# Nanobody mutants against a Streptococcus equi DUF1700 protein

The target was a DUF1700 domain-containing protein from Streptococcus equi, or possibly one domain of it.

Target sequence: MTKQDFLDKLKQQINHLPQKDYQEIIDHFTEYFDEAGPDHEQAILKELGNPEDIAKELLKALDLPEKNRRR

The site spanned helical stretches from K20 to Y32, K46 to L48 and I54 to L62, plus the loop residues G49, N50, D63 and L64. The binder was a 120-residue nanobody, numbered sequentially rather than by an antibody scheme.

Starting sequence: QVKLQQSGGGLVQPGGSLRLSCAASESPSRMSIEGWYRQAPGNQRELVATIFGDFMIRYADSVKGRFTISRDNAKNTVYLQMNNLEPGDTAVYYCNLKRFDEDEEDEDYWGQGTQVTVSS

Structure prediction before any mutation:
């Protein structure tokens, strides 16, 4: 899995959110990778794990609507 | 292992204010979600407020406009400012830190709990 593949999957899970929330989440993850640099990309991908699971936890913890679900 | 040490709390009259603190034993990752939960006797634990990064803050509807979550990164401490307290806010309050870390088991870390009592 690459950085771009991670971000693309994350975007798919949150693209139903208001643009402000969507962009803030994506920017935060992008900055996390960029601050660490390309030499640490694989370590960060291992740290974060599955982007679908991250999105689910973020939406739940931040009281944001889940995608394609009622409730 | 991260330890969360809570402080603050106590007995206050309706309309009063309290500030809760939650100090972490080490700096959490920027990918950590931190929050405050509460549990009254006979009820399930409920979310009060969460903060992710420096920007994404959410509140339960019952506390919006009265409670404010904040973080002091230099002190590794998260705060909950509780204003205009009501008897319905009476509960044990817990801070929580959730880390995304596949190299170690995912763990929620919880503070020890602090009692807040709002009584006329």
């Amino acid at each position: 899995m690459t950085k771009q593949d991670f971000l693309d999957k994350l975007k798919q899970q949150i693209n139903h959110l208001p643009q402000k929330d969507y962009q803030e989440i994506i920017d935060h993850f992008t900055e996390y990778f960029d601050e660490a640099g390309p030499d640490h990309e694989q370590a960060i991908l291992k740290e974060l794990g599955n982007p679908e699971d991250i999105a689910k936890e973020l939406l739940k913890a931040l009281d944001l609507p889940e995608k394609n679900r009622r409730r | 292992q991260v330890k969360l040490q809570q402080s603050g709390g106590g007995l206050v009259q309706p309309g009063g204010s309290l500030r809760l603190s939650c100090a972490a034993s080490e700096s959490p990752s920027r990918m950590s979600i931190e929050g405050w939960y509460r549990q009254a006797p006979g009820n399930q634990r409920e979310l009060v407020a969460t903060i992710f990064g420096d920007f994404m803050i959410r509140y339960a509807d019952s506390v919006k406009g009265r409670f404010t979550i904040s973080r002091d990164n230099a002190k590794n401490t998260v705060y909950l400012q509780m204003n205009n307290l009501e008897p319905g806010d009476t509960a044990v309050y817990y801070c929580n830190l959730k880390r995304f870390d596949e190299d170690e088991e995912d763990e929620d870390y919880w503070g020890q709990g602090t009692q807040v009592t709002v009584s006329s």

All structures and outcomes here were computed, and none was tested at the bench. Each mutant was built on and compared with the parent, the best design up to that point. Mutations always refer to the binder.

## The face of the target helices

The first mutant combined R30M in CDR1, R58F in CDR2 and F100R in CDR3. The starting design could not be placed reliably on the target, so the old residues had no assignable contacts. The predicted verdict was detrimental. The mutant also lacked a reliable pose, leaving no structural explanation, and the parent stayed.

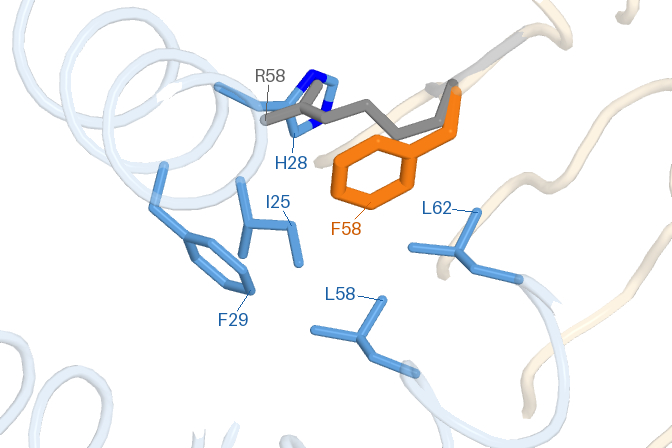
R58F near target I25, H28, F29, L58 and L62, with the old binder laid onto the new pose (old side chain gray, new orange, target residues blue). Each close-up shows one of several predicted models, with close polar atoms joined by dashes; only those that persist from model to model count as bonds in the text.

M31I changed a CDR1 methionine whose partners were likewise unknown. Predicted binding after M31I was stronger, and this mutant became the parent. A credible pose emerged, with I31 against target F29, Y32 and L48. Isoleucine is branched and less flexible than methionine, which probably helped it settle into this hydrophobic patch.

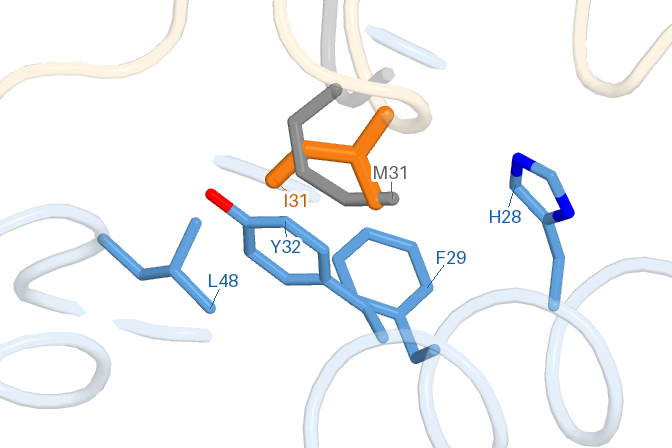
M31I with target H28, F29, Y32 and L48.

G53N added a side chain at a CDR2 glycine that grazed target H28. Computed affinity fell far below the parent's, and the mutation was dropped. The pose was no longer dependable. There may have been little room beside the histidine, or the loop may have needed a backbone shape that glycine adopts most easily.

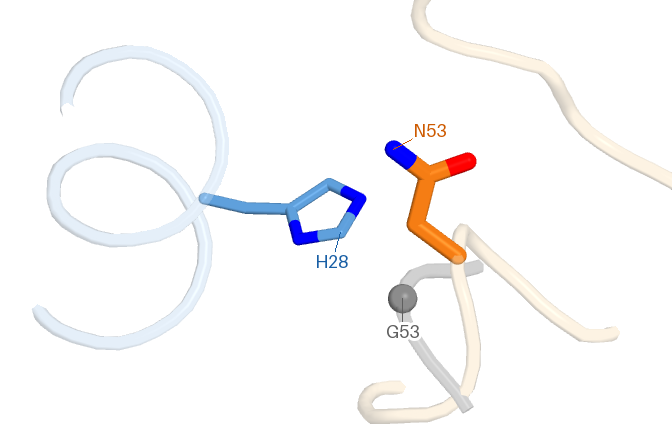
G53N beside target H28, with the mutant laid onto the parent's pose.

I33T, R58S and E102R came together. I33 had rested on target L58 and A61. R58 had formed a salt bridge with target D21, and had both packed against L62 and hydrogen-bonded to its backbone. E102 had shared a main-chain hydrogen bond with target E47 and lain against G49. The predictions suggested a less potent binder, so the parent stayed. No clear pose remained, and with all three CDRs altered, no single mutation could be blamed.

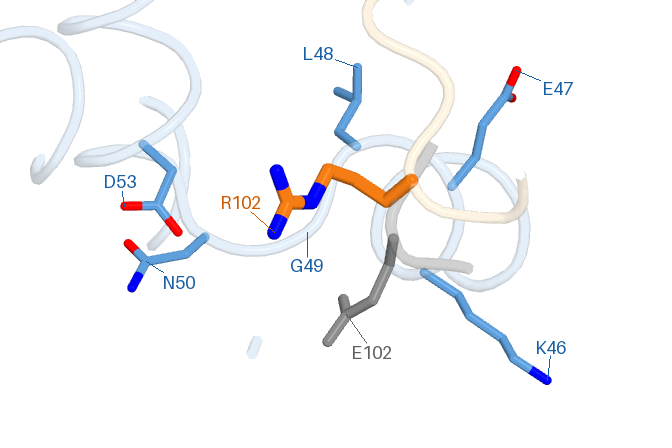
E102R with target K46, E47, L48, G49, N50 and D53.

The next mutant carried R30P, I33V and F52V. R30 had made salt bridges with target E31 and E35 and a hydrogen bond from its backbone to H28. I33 had touched target L58 and A61, while F52 in CDR2 had nestled among target I25, H28, F29, L58 and L62. The mutant's modelled binding underperformed the parent's, and it was set aside. Its placement was uncertain. Valine could plausibly not fill the phenylalanine's space, and proline removes both a charge and a backbone NH, but these effects were not separated.

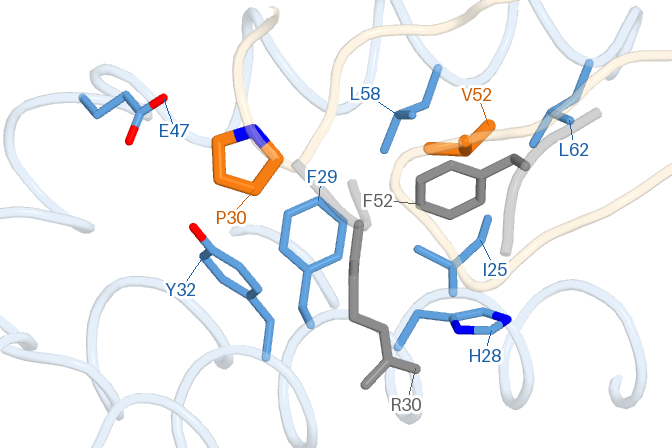
F52V and R30P with target I25, H28, F29, Y32, E47, L58 and L62.

## CDR2 near target E24 and A61

T50S and F55R in CDR2 were joined by E105G in CDR3. T50 had hydrogen-bonded to the backbone of target A61, F55 had leaned on target E24, and E105 had no lasting partner. The computed verdict was beneficial, and all three were carried forward. S50 kept the hydrogen bond, R55 only brushed E24, and G105 stayed clear of the target. Binder R30 exchanged its salt bridges for packing against target E47. A more positive binder may have suited this acidic surface, though the contacts singled out no cause.

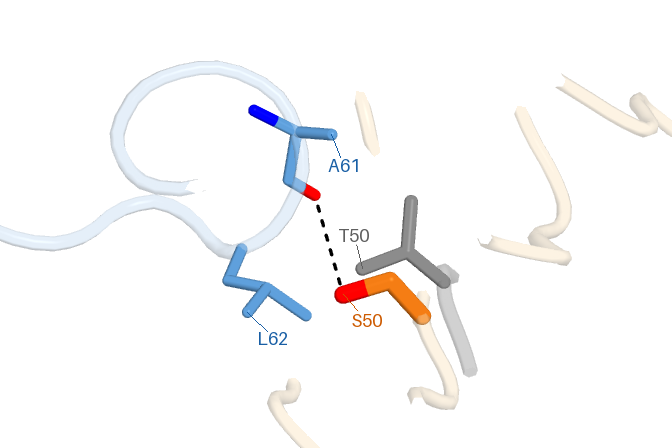
T50S with target A61 and L62.

M56L altered a CDR2 methionine lying against target D21, I25 and L62. Binding after M56L was predicted to be stronger, making this the new parent. L56 kept the same partners while its neighbors adjusted: binder R55 gained packing and a salt bridge with target E24, and R58 lost its bridge to D21 but bonded to the backbone of D63. Binder I31 slipped off target L48. The more compact leucine may have seated CDR2 better.

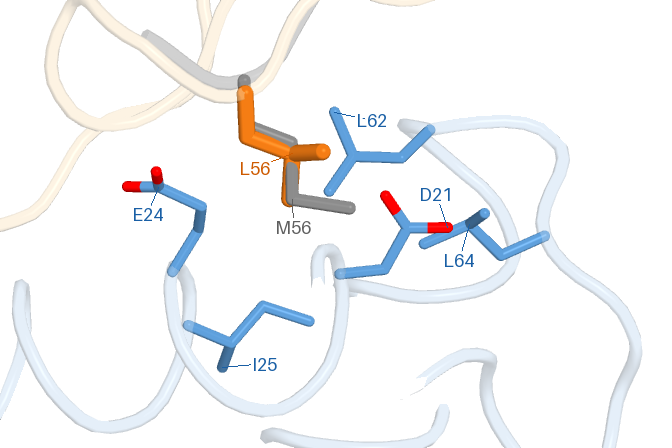
M56L with target D21, E24, I25, L62 and L64.

## CDR3 and the surface around target E47

E102F replaced the glutamate that paired its backbone with target E47 and packed against G49. Predicted affinity decreased sharply relative to the parent, which was retained. F102 kept the backbone bond but lay against target K46 instead of G49. Binder I31 traded target H28 for L48, R30 left E47, and L56 left D21. The ring seemed a poor match for this polar edge, and the disturbance reached the other loops.

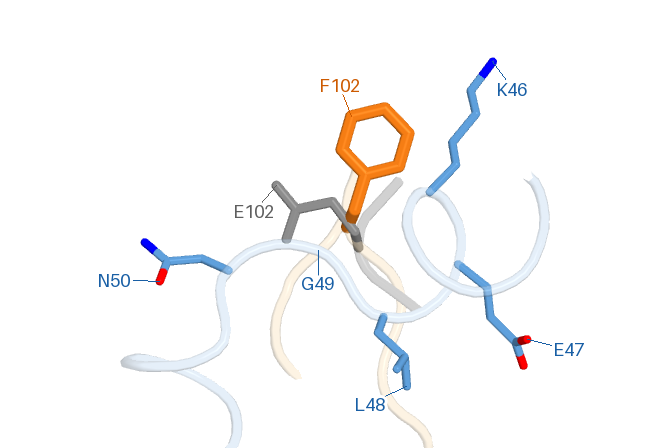
E102F with target K46, E47, L48, G49 and N50.

E102M put a slimmer, flexible side chain in place of the same glutamate, with its contacts to target E47 and G49. It too was predicted to leave the binder much less potent, and was discarded. M102 hardly reached E47, and the backbone bond was gone. Binder R30 swung back to target H28, E31 and E35, while I31 lost H28. Aromatic bulk alone therefore could not account for both results. The position probably favored a polar or acidic side chain, although E102 showed no salt bridge to explain this.

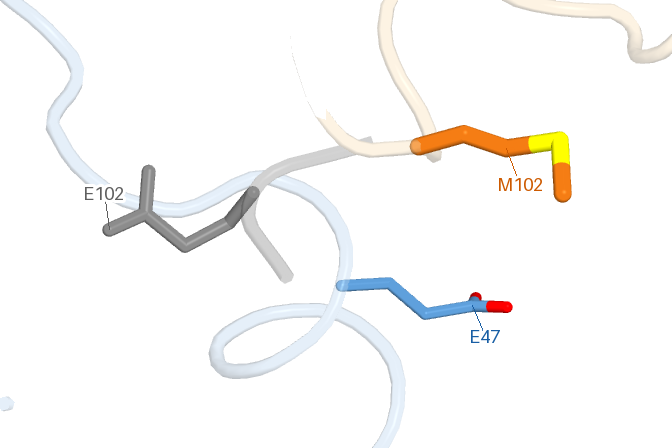
E102M beside target E47, with the old binder laid onto the new pose.

R30G was combined with K98R and D103G in CDR3. R30 had packed against target E47, K98 against A61, and D103 had just reached K46. In the model, this mutant's binding fell short of the parent's, and it was not kept. G30 only skimmed target Y32, G103 made no stable contact, and binder E102 lost target G49. R98 gained a salt bridge with target E57, and binder I33, D54 and L56 picked up contacts too. Two new glycines may have loosened the loops enough to outweigh those gains.

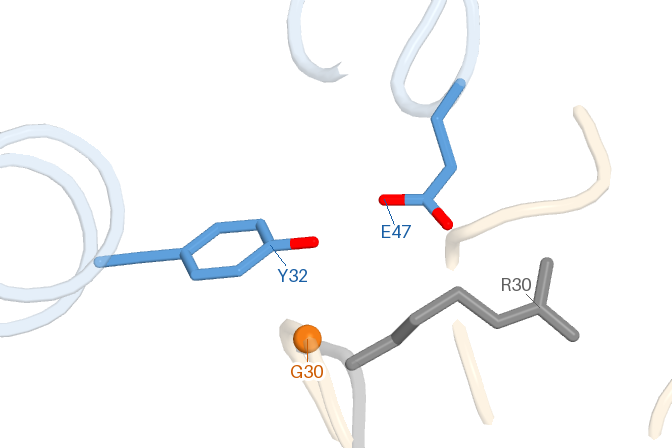
R30G with target Y32 and E47.

## CDR1 across target Y32 and A61

I31L swapped isomers at a residue touching target H28, F29 and Y32. The predicted effect was detrimental, so isoleucine stayed. L31 held F29 and Y32 but exchanged H28 for L48. Binder R30 moved from target E47 to H28 and E35, and binder D101 came close to the like-charged E47. With size and hydrophobicity nearly unchanged, the position of the branch likely mattered.

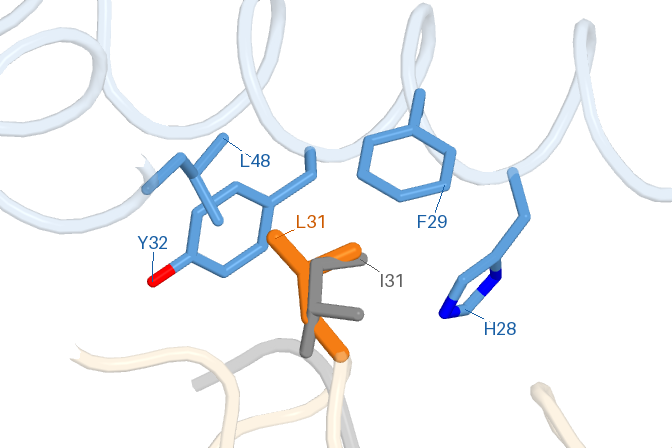
I31L with target H28, F29, Y32 and L48.

I33V was tried with the CDR3 mutations D101G and D106S. I33 had sat on target L58 and A61, while D101 and D106 had made glancing contact with target E47 and E57, respectively. Modelled binding was stronger, and the triple mutant became the parent. V33 packed against A61 and L62, G101 lightly touched target E47, L48 and I54, and S106 still grazed E57. Binder R55 added a salt bridge with target D27, while binder I31, F100 and E102 lost target H28, I54 and G49, respectively. Removing two aspartates near target glutamates plausibly eased repulsion, but no mutation was isolated. I33V had also appeared in a rejected mutant, so its own effect remained open.

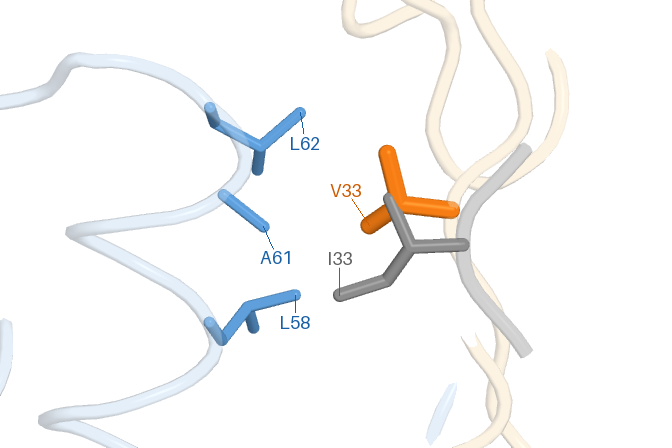
I33V with target L58, A61 and L62.

R30K kept the positive charge of an arginine then resting on target Y32 and E47. Computed affinity decreased relative to the parent, and arginine was kept. K30 stayed on Y32 and formed a salt bridge with target E35, but no longer packed against E47. Charge alone appeared insufficient, and arginine's longer reach and flat guanidinium group may have fitted better.

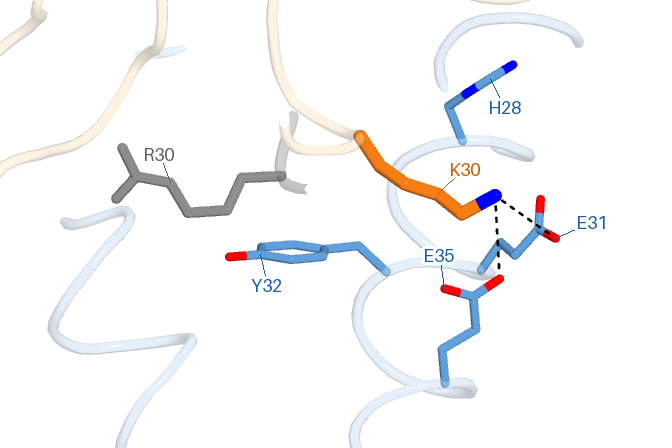
R30K with target H28, E31, Y32 and E35, with the old binder laid onto the new pose.

## CDR2 between target H28 and L64

I31V, G53S and L56F formed the next mutant. I31 had packed against target F29, Y32 and L48, G53 had skirted E24 and H28, and L56 had contacted D21, E24, I25, L62 and L64. The predictions pointed to a far less potent binder, and the parent stood. V31 lost Y32, S53 packed against and hydrogen-bonded to H28, and F56 kept the leucine's partners. Binder R55 lost its packing on target E24 and its bridge to D27. Added bulk at 53 or 56 may have displaced CDR2, consistent with G53N, though the smaller V31 could also have contributed.

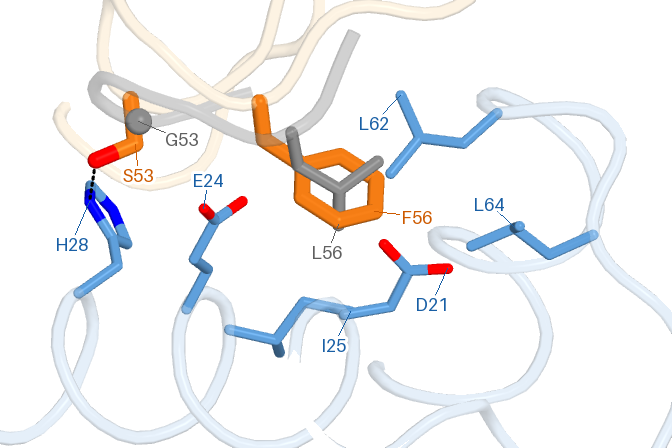
L56F and G53S with target D21, E24, I25, H28, L62 and L64.

I57L changed a CDR2 residue with no persistent target contact. The mutant's predicted binding outperformed the parent's, and it was adopted. L57 made no such contact either, but binder E102 regained target G49 and D103 packed against E47. Any benefit was presumably indirect, and the contacts did not show how it reached CDR3.

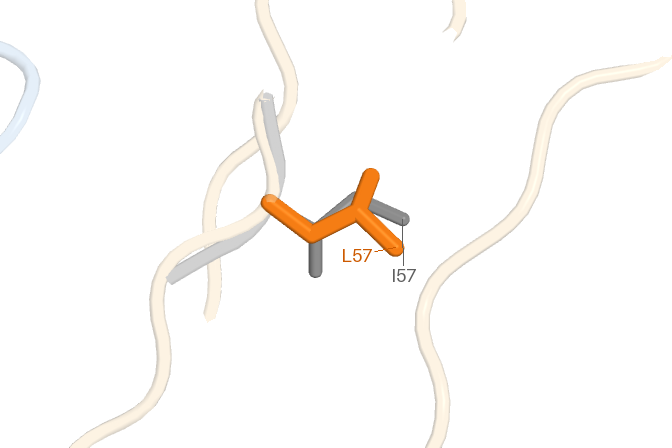
I57L, with no target residue close enough to be drawn.

R58N shortened an arginine that hydrogen-bonded to the backbones of target L62 and D63 and packed against L62 and L64. The computed verdict was detrimental, and R58 remained. N58 preserved only the bond to L62. Binder S29 gained a backbone hydrogen bond to target Y32, while binder D54 drew near the like-charged E24. Asparagine was probably too short to span the target loop.

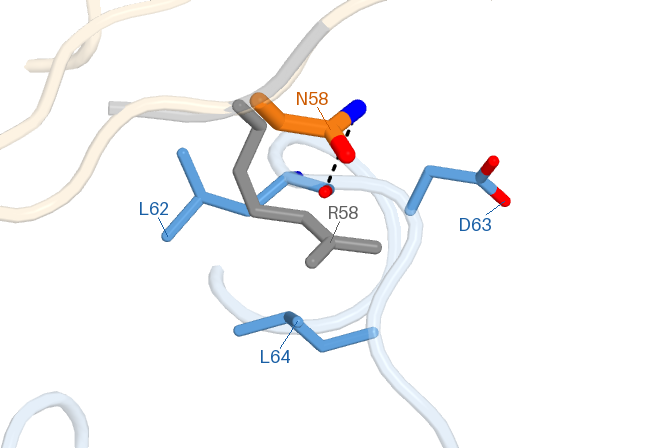
R58N with target L62, D63 and L64.

L56W, R58E and D103E were made together. L56 had lain among target D21, E24, I25, L62 and L64, R58 had held the stretch from L62 to L64, and D103 had rested on E47. Predicted binding was far weaker, and the mutant was rejected. W56 kept the leucine's partners, but neither E58 nor E103 held on to the target. Binder F52 lost target F29, and D54 and R55 lost their backbone bonds to E24, while S29 and I31 gained contacts with Y32 and H28. Crowding by tryptophan and a charge reversal near target D21 and D63 were both plausible causes.

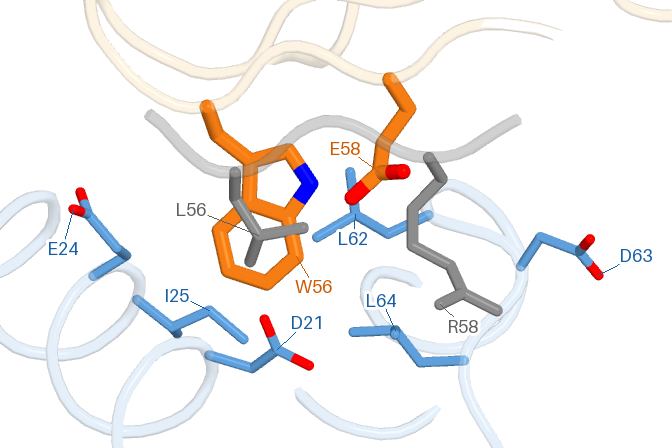
L56W and R58E with target D21, E24, I25, L62, D63 and L64.

## The whole interface

The best design was the I57L mutant, carrying M31I, I33V, T50S, F55R, M56L, I57L, D101G, E105G and D106S. It had a confidently modelled interface and was predicted to bind far better than the starting design.

Final sequence: QVKLQQSGGGLVQPGGSLRLSCAASESPSRISVEGWYRQAPGNQRELVASIFGDRLLRYADSVKGRFTISRDNAKNTVYLQMNNLEPGDTAVYYCNLKRFGEDEGSEDYWGQGTQVTVSS

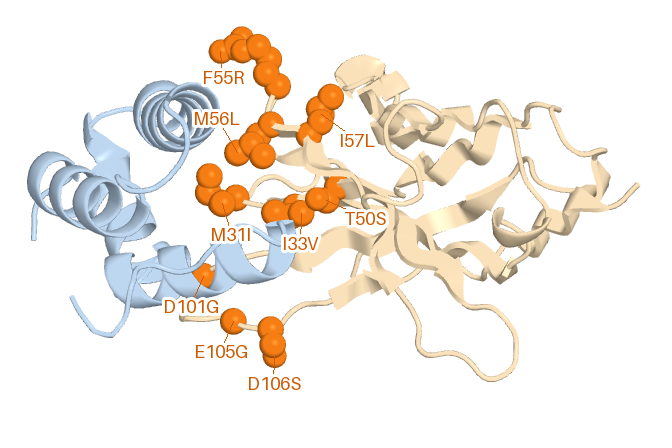
The final complex, with the target pale blue, the binder pale orange and side chains that differ from the start shown as orange spheres.

The predictions favored a closely fitted hydrophobic center. Binder I31 covered target F29, Y32 and L48, and L56 lay over I25, L62 and L64; single mutants supported both choices. Binder F52 reached target I25, H28, F29, L58 and L62, F100 covered I54, E57 and L58, and V33 and K98 met A61, though these positions were changed only in combinations.

At the rim, the predictions favored binder arginines at 30 against target E47, at 58 along L62 to L64 and, less certainly, at 55 beside E24. They also favored glutamate at 102, its backbone paired with target E47, and glycine at 53. Backbone hydrogen bonds from binder D54 and R55 to target E24 helped position CDR2.

The changes to avoid, by these predictions, were hydrophobic residues at 102, added side chains at 53 and shorter substitutes for R30 or R58. Aromatics at 56 and acids at 101, 105 and 106 were suspect on the evidence of combined mutations only. A new salt bridge or hydrogen bond was no guarantee of a predicted gain when existing packing was lost.